The starting design was a 63-residue minibinder that laid two helices and their connecting loop against an IclR family transcriptional regulator from Lactobacillales.

Target sequence: MQIEDEIYAISYKILKYQPSPLNEQQLIKVAKPYMQEFSQKTGETINLSILYRDEIYIIHSESGESYMLQSSLTPVTDLYCSSMGKIFLSEMAADELEKYYQKPLFKRTINTIIHYPDFCEEQQKIKQNHIAYDHEEYEYGLTCMATGLYQNGQLIAALGCSGPTTRLGFKSLAQLEENLKKTAETINQLLEV

Starting binder sequence: NRERRRRARELLREARRAWRRAYRDGRVDYRDEDEISPDTRSGRFLYENLAFARRALREAERQ

Folding the sequences together gives this model.
């Protein structure tokens, strides 16, 4: 009797600490119309990602207009070298974050952040501005920006926009950032119901 | 018109700088901008930057 009660309590605690109260299908269903609006308005691709085992997984993507040059990230990407990954890293506890940076990280470009103290500076900017940038840290000529999706104050996903550095700069990084944040704010409001 | 052309030329210089950074860092081995290929991930983004800048310049020169 008492052993069964402990088993149920353990099971309840495990379920209570699952990463998201929504399954992936429900999250995509909520986000998709507003991701479509972003891509139609800006002409740029927008990605929705989740965290799993220290990697980001792109679970949905909306492509920009057909006559514009488009680029996409791979479906699975490391955290340290991507804007969406930096959103998830920025929410880690300091000891977990420091441990993450103790493993050997490949410096993909001269701009890639591979050391804990350097990321701590980046983390402060992300938390202050609610936006993470990948300034040619994944690939030369590629710029990305990302912001978080939250439910009940908890980070559950990230939205990212990526493309050639010249094209994103031409469209104004500030304007793209504003549109990305608006998209995220709308989705977040719907997640709070 | 003149401002649009100036901006397009700056985009082209920016695209070329991205290529030169990648070349200096040993990530690509293109010795001529015409060799830049979209067939690899690193080449694709360099190619797309150049393609966009060249398109912007062509459009600015038509006006």
């Amino acid at each position: 009797m008492q052993i069964e009660d402990e088993i149920y309590a353990i099971s309840y605690k495990i379920l209570k600490y699952q990463p998201s109260p929504l399954n992936e299908q429900q999250l995509i269903k909520v986000a998709k119309p507003y991701m479509q609006e972003f891509s139609q308005k800006t002409g740029e691709t927008i990605n929705l990602s989740i965290l799993y085992r220290d990697e980001i997984y792109i679970i949905h993507s909306e492509s920009g207009e057909s006559y514009m040059l488009q680029s996409s990230l791979t479906p699975v990407t490391d955290l340290y070298c991507s804007s969406m990954g930096k959103i998830f890293l920025s929410e880690m506890a300091a000891d977990e974050l420091e441990k993450y940076y103790q493993k050997p990280l490949f410096k993909r470009t001269i701009n890639t952040i591979i050391h804990y103290p350097d990321f701590c500076e980046e983390q402060q900017k992300i938390k202050q501005n609610h936006i993470a940038y990948d300034h040619e840290e994944y690939e030369y000529g590629l710029t990305c920006m990302a912001t978080g999706l939250y439910q009940n104050g908890q980070l559950i996903a990230a939205l990212g926009c990526s493309g050639p550095t010249t094209r994103l700069g031409f469209k104004s990084l500030a304007q793209l950032e504003e549109n990305l944040k608006k998209t995220a704010e709308t989705i977040n409001q719907l997640l709070e119901v | 018109n003149r401002e649009r052309r100036r901006r397009a030329r700056e985009l082209l210089r920016e695209a070329r700088r991205a290529w030169r950074r990648a070349y200096r860092d040993g990530r690509v081995d293109y010795r001529d901008e015409d060799e830049i290929s979209p067939d690899t991930r690193s080449g694709r983004f360099l190619y797309e930057n150049l393609a966009f800048a060249r398109r912007a310049l062509r459009e600015a020169e038509r006006q």

The binder's first helix reached from the target's Phe170 to its Tyr140, which was surrounded by binder residues Arg21, Ala22, Asp25, Arg27 and Leu46. On the second helix, Asn49 hydrogen-bonded to the target's backbone at Gly141, Thr165 and Thr166, flanked by the binder's Phe45 and Phe52. All structures and outcomes here were computed, and none was confirmed by experiment.

## Candidate 1: R27E/R44V/E48D

The binder's Arg27 hydrogen-bonded to the backbone of target Lys107 and Arg108 and rested on Tyr140. Its Arg44 grazed target Gln70, and its Glu48 lay against Pro164. Together the mutations were predicted to impair binding severely. No reliable pose emerged, so the cause was unclear, though glutamate could not have donated the hydrogen bonds that Arg27 did.

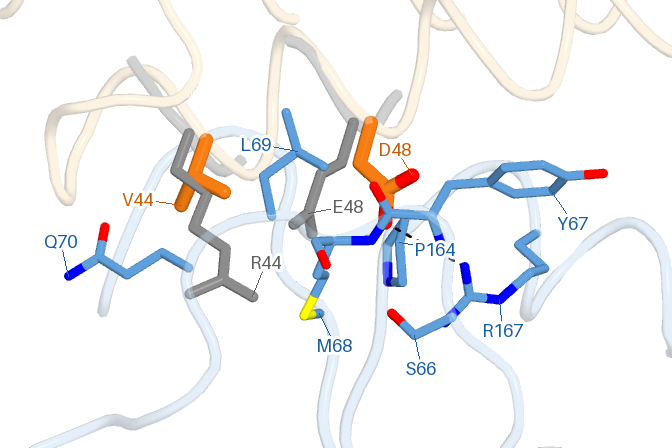
E48D and R44V near target Leu69, Gln70 and Pro164, with old side chains gray, new ones orange and target residues blue. Throughout, dashed lines are the polar contacts of just the one model drawn; only those that persist from model to model count as bonds in the text.

## Candidate 2: E14Y/R44F/F52L

Binder residues Glu14 and Arg44 only brushed target Thr166 and Gln70, respectively, while Phe52 sat against Thr166, Arg167 and Phe170. This candidate was a much poorer predicted binder. The new Tyr14 hydrogen-bonded to target Glu136, and Phe44 met Tyr67 and Gln70, but Leu52 touched only Pro164. Losing the aromatic ring at 52 may have outweighed the gains, although that mutation was never tried alone.

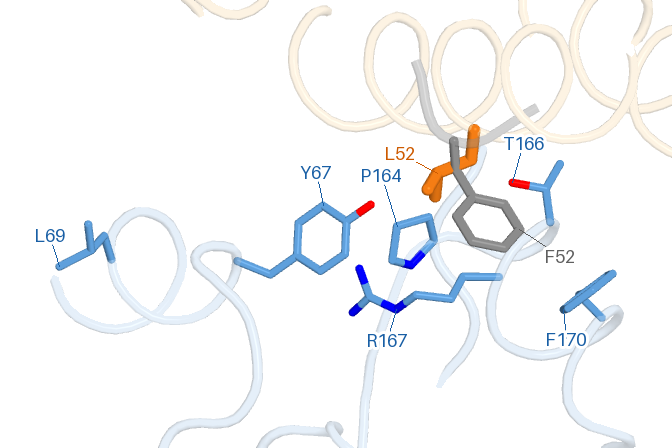
F52L with target Pro164, Thr166, Arg167 and Phe170.

## Candidate 3: F45I

The binder's Phe45 lay over target Glu139, Gly141 and Leu142. Swapping it for the smaller, branched isoleucine was computed to be strongly unfavorable. Ile45 kept those neighbors and added target Leu69, and binder Asn49 gained a backbone hydrogen bond to Thr166, so the contacts did not explain the drop.

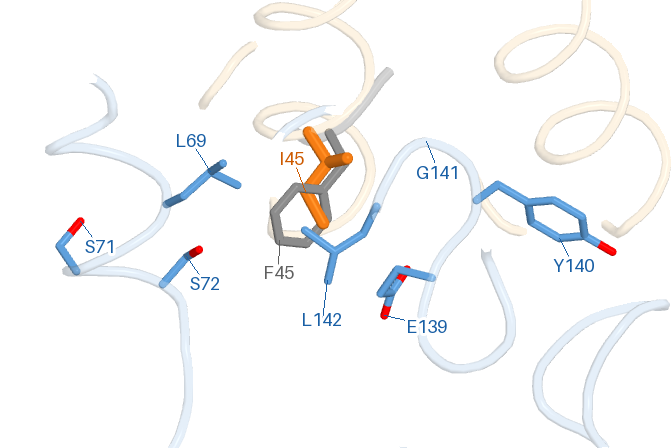
F45I among target Leu69, Glu139, Gly141 and Leu142.

## Candidate 4: A18E/A22M/A51G

Binder Ala18 skimmed target Glu136, Tyr140 and Gly141, Ala22 sat against Tyr140, and Ala51 had no lasting contact. The candidate came out far behind in the prediction and could not be placed with confidence. Larger side chains may have crowded Tyr140, a new acid may have repelled Glu136, or glycine may have loosened the second helix.

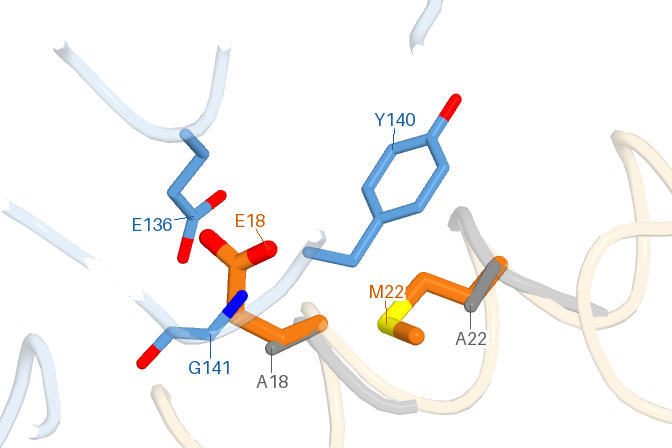
A18E and A22M, overlaid on the earlier design's pose, beside target Glu136, Tyr140 and Gly141.

## Candidate 5: A22L

Here the only mutation was at binder Ala22, whose methyl group touched target Tyr140. Leucine was predicted to impair binding greatly, and left no dependable pose. The likely reason was a lack of room for a larger side chain beside the tyrosine ring.

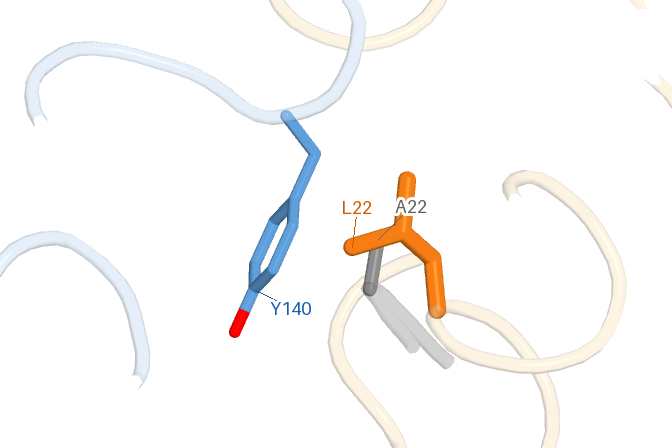
A22L next to target Tyr140.

## Candidate 6: R7Q/Y23R/S42A

The binder's Arg7 leaned on target Phe170, Tyr23 made no consistent contact, and Ser42 hydrogen-bonded to target Glu139. The trio was predicted to improve binding, and this became the best design so far. Gln7 and Ala42 only grazed the old partners, and Arg23 stayed clear of the target. The contacts thus offered no explanation, and no single mutation could be credited.

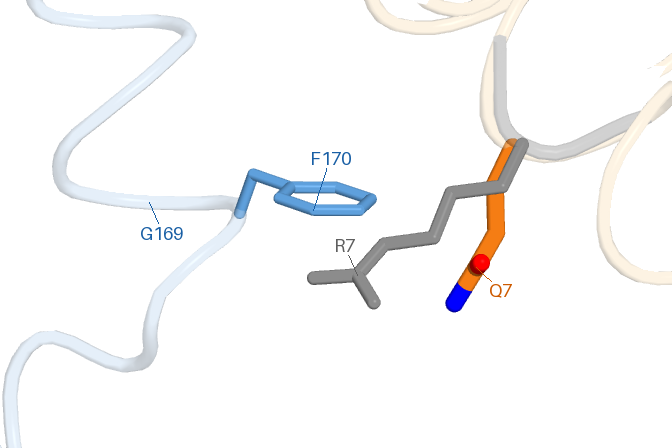
R7Q near target Gly169 and Phe170.

## Candidate 7: V28I

Val28, in the binder's loop, had no regular contact with the target. With isoleucine there, the candidate was a poorer predicted binder than the best design so far. Ile28 did not engage the target either, so any effect was presumably indirect, perhaps through the shape of the loop.

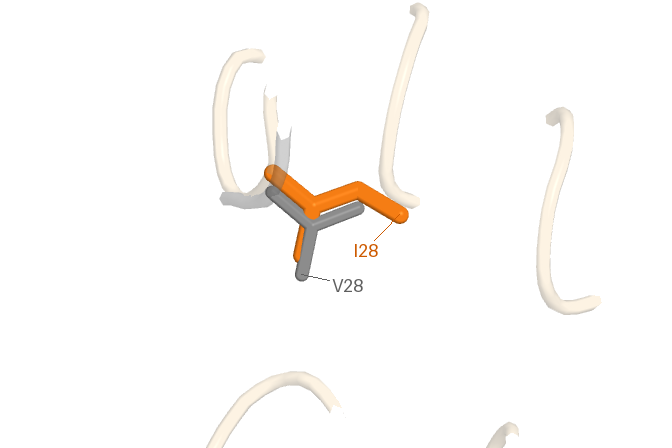
V28I, with no target residue close enough to be drawn.

## Candidate 8: F45I

This mutation was now made alongside R7Q/Y23R/S42A, where binder Phe45 touched target Met68, Glu139, Gly141 and Leu142. It came out ahead in the prediction and was carried forward in the best design so far.

Ile45 traded Met68 for Leu73, a suitable partner for an aliphatic side chain. Elsewhere, binder Ala18 settled against target Tyr140, Arg41 hydrogen-bonded to the backbone of Ser72, and Glu48 met Leu69. Some contacts disappeared, including binder Leu46 with Tyr140 and Arg27's hydrogen bond to the Arg108 backbone. The contrast with candidate 3 suggested that isoleucine's value depended on its surroundings, possibly the nearby Ala42.

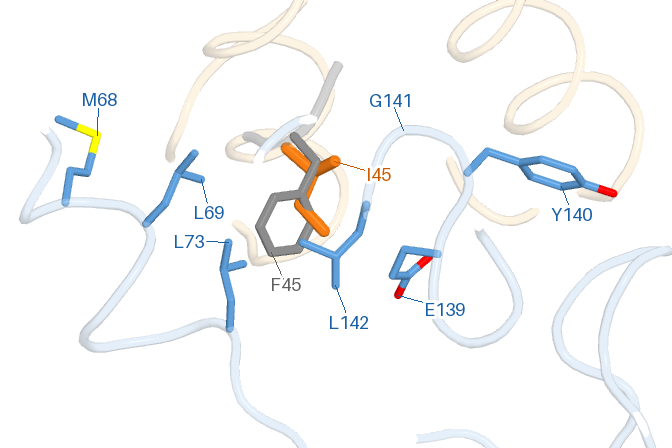
F45I among target Met68, Leu73, Glu139, Gly141 and Leu142.

## Candidate 9: E14Y/N49H/F52Y

Binder Glu14 rested on target Thr166, Asn49 hydrogen-bonded to Gly141, Thr165 and Thr166, and Phe52 covered Thr166, Arg167 and Phe170. The combination was computed to be highly unfavorable, with no trustworthy pose. Histidine's ring may have been unable to reproduce the asparagine's hydrogen bonds, but either tyrosine could also have contributed.

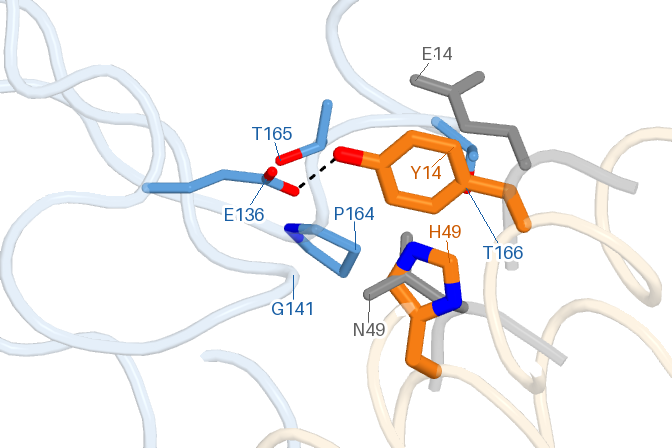
N49H and E14Y near target Glu136, Gly141, Thr165 and Thr166.

## Candidate 10: E14I/R21H/R41Q

The binder's Glu14 touched target Thr166 and its Arg21 touched Tyr140, while Arg41 lay on Leu73 and hydrogen-bonded to Tyr138 and the Ser72 backbone. Predicted binding was essentially unchanged, and the mutations were not kept. Ile14 contacted Thr165 and Thr166, His21 stayed on Tyr140, and Gln41 merely brushed Tyr138. Either Arg41's hydrogen bonds mattered little or the other mutations made up for them.

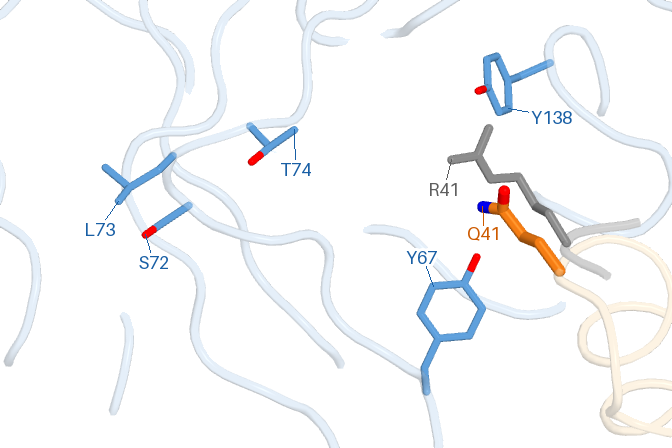
R41Q near target Ser72, Leu73 and Tyr138.

## Candidate 11: A22F

Binder Ala22, still against target Tyr140, was replaced with an aromatic residue. The result was a far poorer predicted binder. Phe22 did contact Tyr140, and binder Arg21 gained a salt bridge with target Glu136, but binder Arg27 lost its hold on the tyrosine. The added bulk probably disturbed the close fit around that ring.

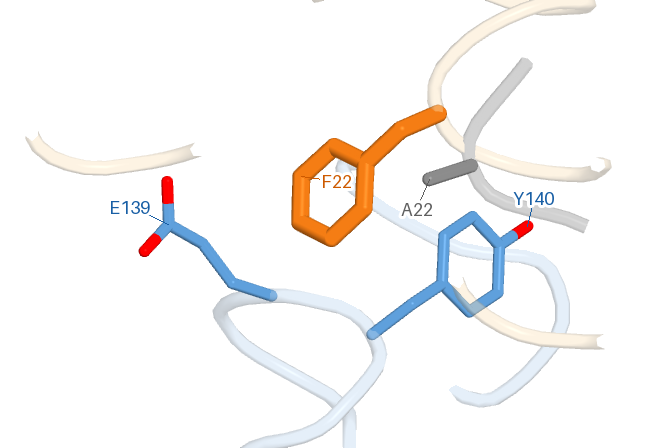
A22F beside target Glu139 and Tyr140.

## Candidate 12: L11G/R21K/E48K

Binder Leu11 nestled against target Thr166 and Phe170, Arg21 against Tyr140, and Glu48 against Leu69 and Pro164. These mutations were predicted to impair binding sharply, and the pose became uncertain. Glycine removed a hydrophobic side chain and may have weakened the helix, while Lys48 reversed a charge near target Arg167. Their effects could not be separated.

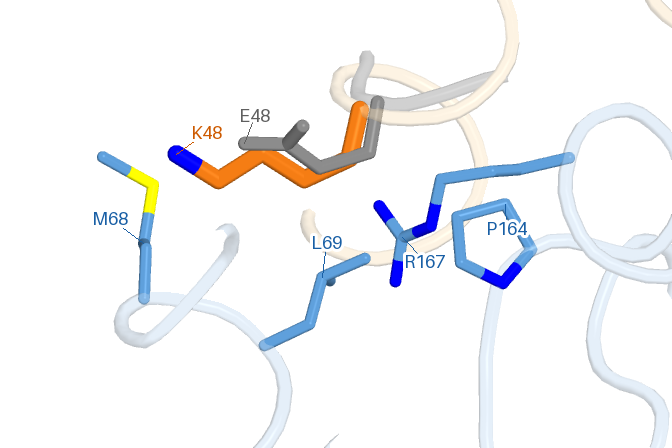
E48K, overlaid on the earlier design's pose, near target Leu69, Pro164 and Arg167.

## Candidate 13: R24M

The binder's Arg24 hydrogen-bonded to target Tyr140. Methionine came out about level in the prediction, so the best design so far stood. Met24 made no stable target contact, while binder Arg44 picked up target Leu69 and Glu48 picked up Met68. The lost hydrogen bond appeared to be dispensable.

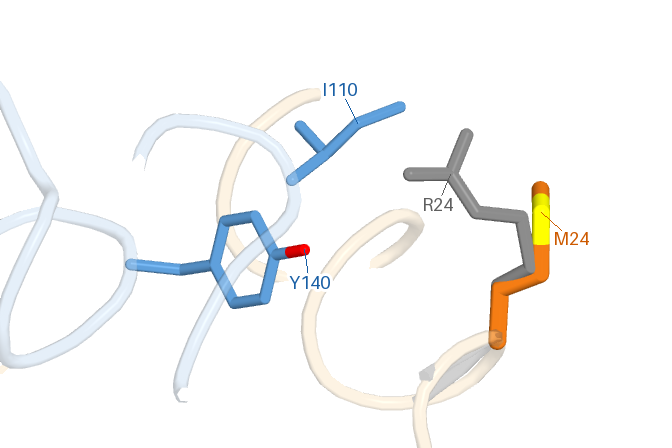
R24M near target Ile110 and Tyr140.

## Candidate 14: A22R

This mutation put a long, charged side chain where binder Ala22 met target Tyr140. It was computed to be very unfavorable and yielded no credible pose. With aliphatic, aromatic and charged replacements all faring badly, size seemed the common cause.

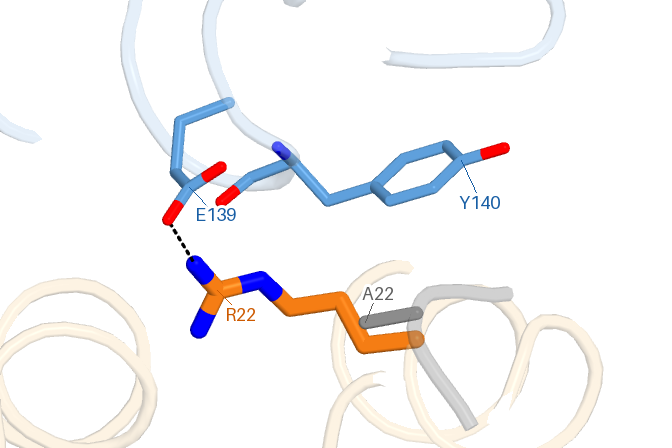
A22R beside target Glu139 and Tyr140.

## Candidate 15: N49Q

Binder Asn49 hydrogen-bonded to the backbone of target Gly141, Thr165 and Thr166, and to Thr166's side chain. Glutamine, the same amide on a longer arm, fell far behind in the prediction. Gln49 kept the bonds to both threonines but lost the one to Gly141. The extra carbon probably left the amide badly placed to bridge these two stretches of the target.

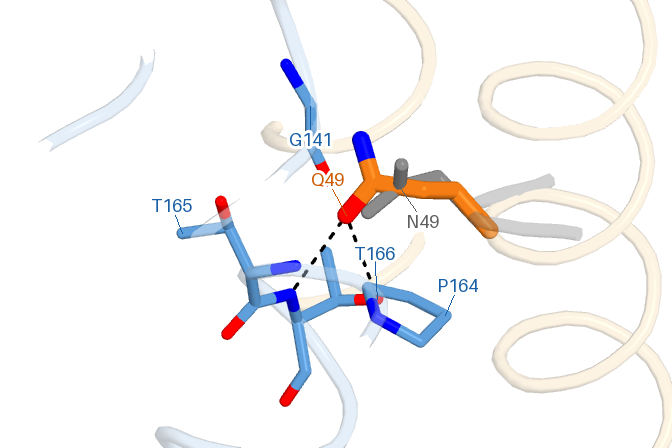
N49Q among target Gly141, Pro164, Thr165 and Thr166.

## Candidate 16: L11R/R27E/R41N

Binder Leu11 touched target Thr166 and Phe170. Arg27 formed a salt bridge with target Glu139 and lay against Tyr140 and the like-charged Arg108, while Arg41 engaged Ser72, Leu73 and Tyr138. This candidate was a much poorer predicted binder. Arg11 no longer reached Phe170, Glu27 kept only Tyr140, and Asn41 only Ser72. Because candidate 10 had tolerated losing Arg41, the lost hydrophobic contact and salt bridge were the likelier causes.

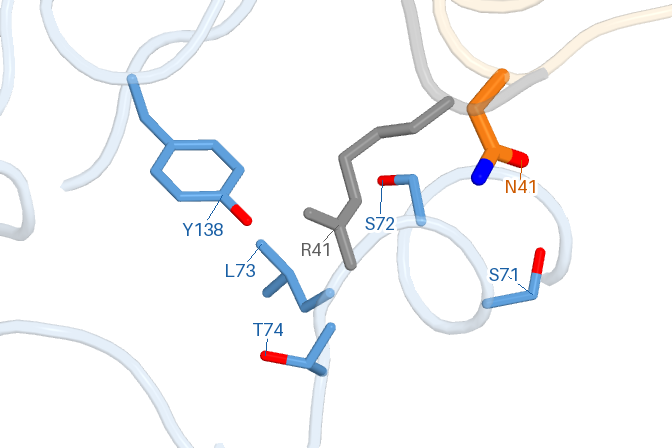
R41N near target Ser72, Leu73 and Tyr138.

## The best design

Candidate 8, carrying R7Q/Y23R/S42A/F45I, was the best overall. It was a far better predicted binder than the start, with a confidently modelled interface.

Final binder sequence: NRERRRQARELLREARRAWRRARRDGRVDYRDEDEISPDTRAGRILYENLAFARRALREAERQ

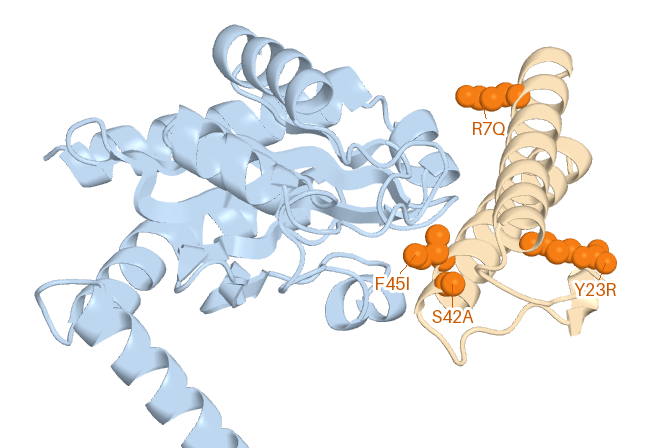
The final complex, with the target pale blue, the binder pale orange and the side chains that differ from the start as orange spheres.

## What this target wants

The predictions most clearly favored a small alanine at binder position 22, against target Tyr140, and asparagine at 49, bridging the target's backbone at Gly141, Thr165 and Thr166. Position 45 took a hydrophobic side chain over target Gly141 and Leu142, with isoleucine preferred only once R7Q/Y23R/S42A was present.

Less certainly, because they changed only in combinations, the predictions favored hydrophobic Leu11 and Phe52 on the target's Thr166 and Phe170, positively charged Arg27 near Glu139, and Glu48 beside Pro164. Binder position 24 tolerated methionine, and 14, 21 and 41 tolerated one joint replacement.

The changes to avoid, by these predictions, were added bulk at binder position 22, a longer side chain at 49, isoleucine at 28 and, more tentatively, charge reversals at 27 or 48.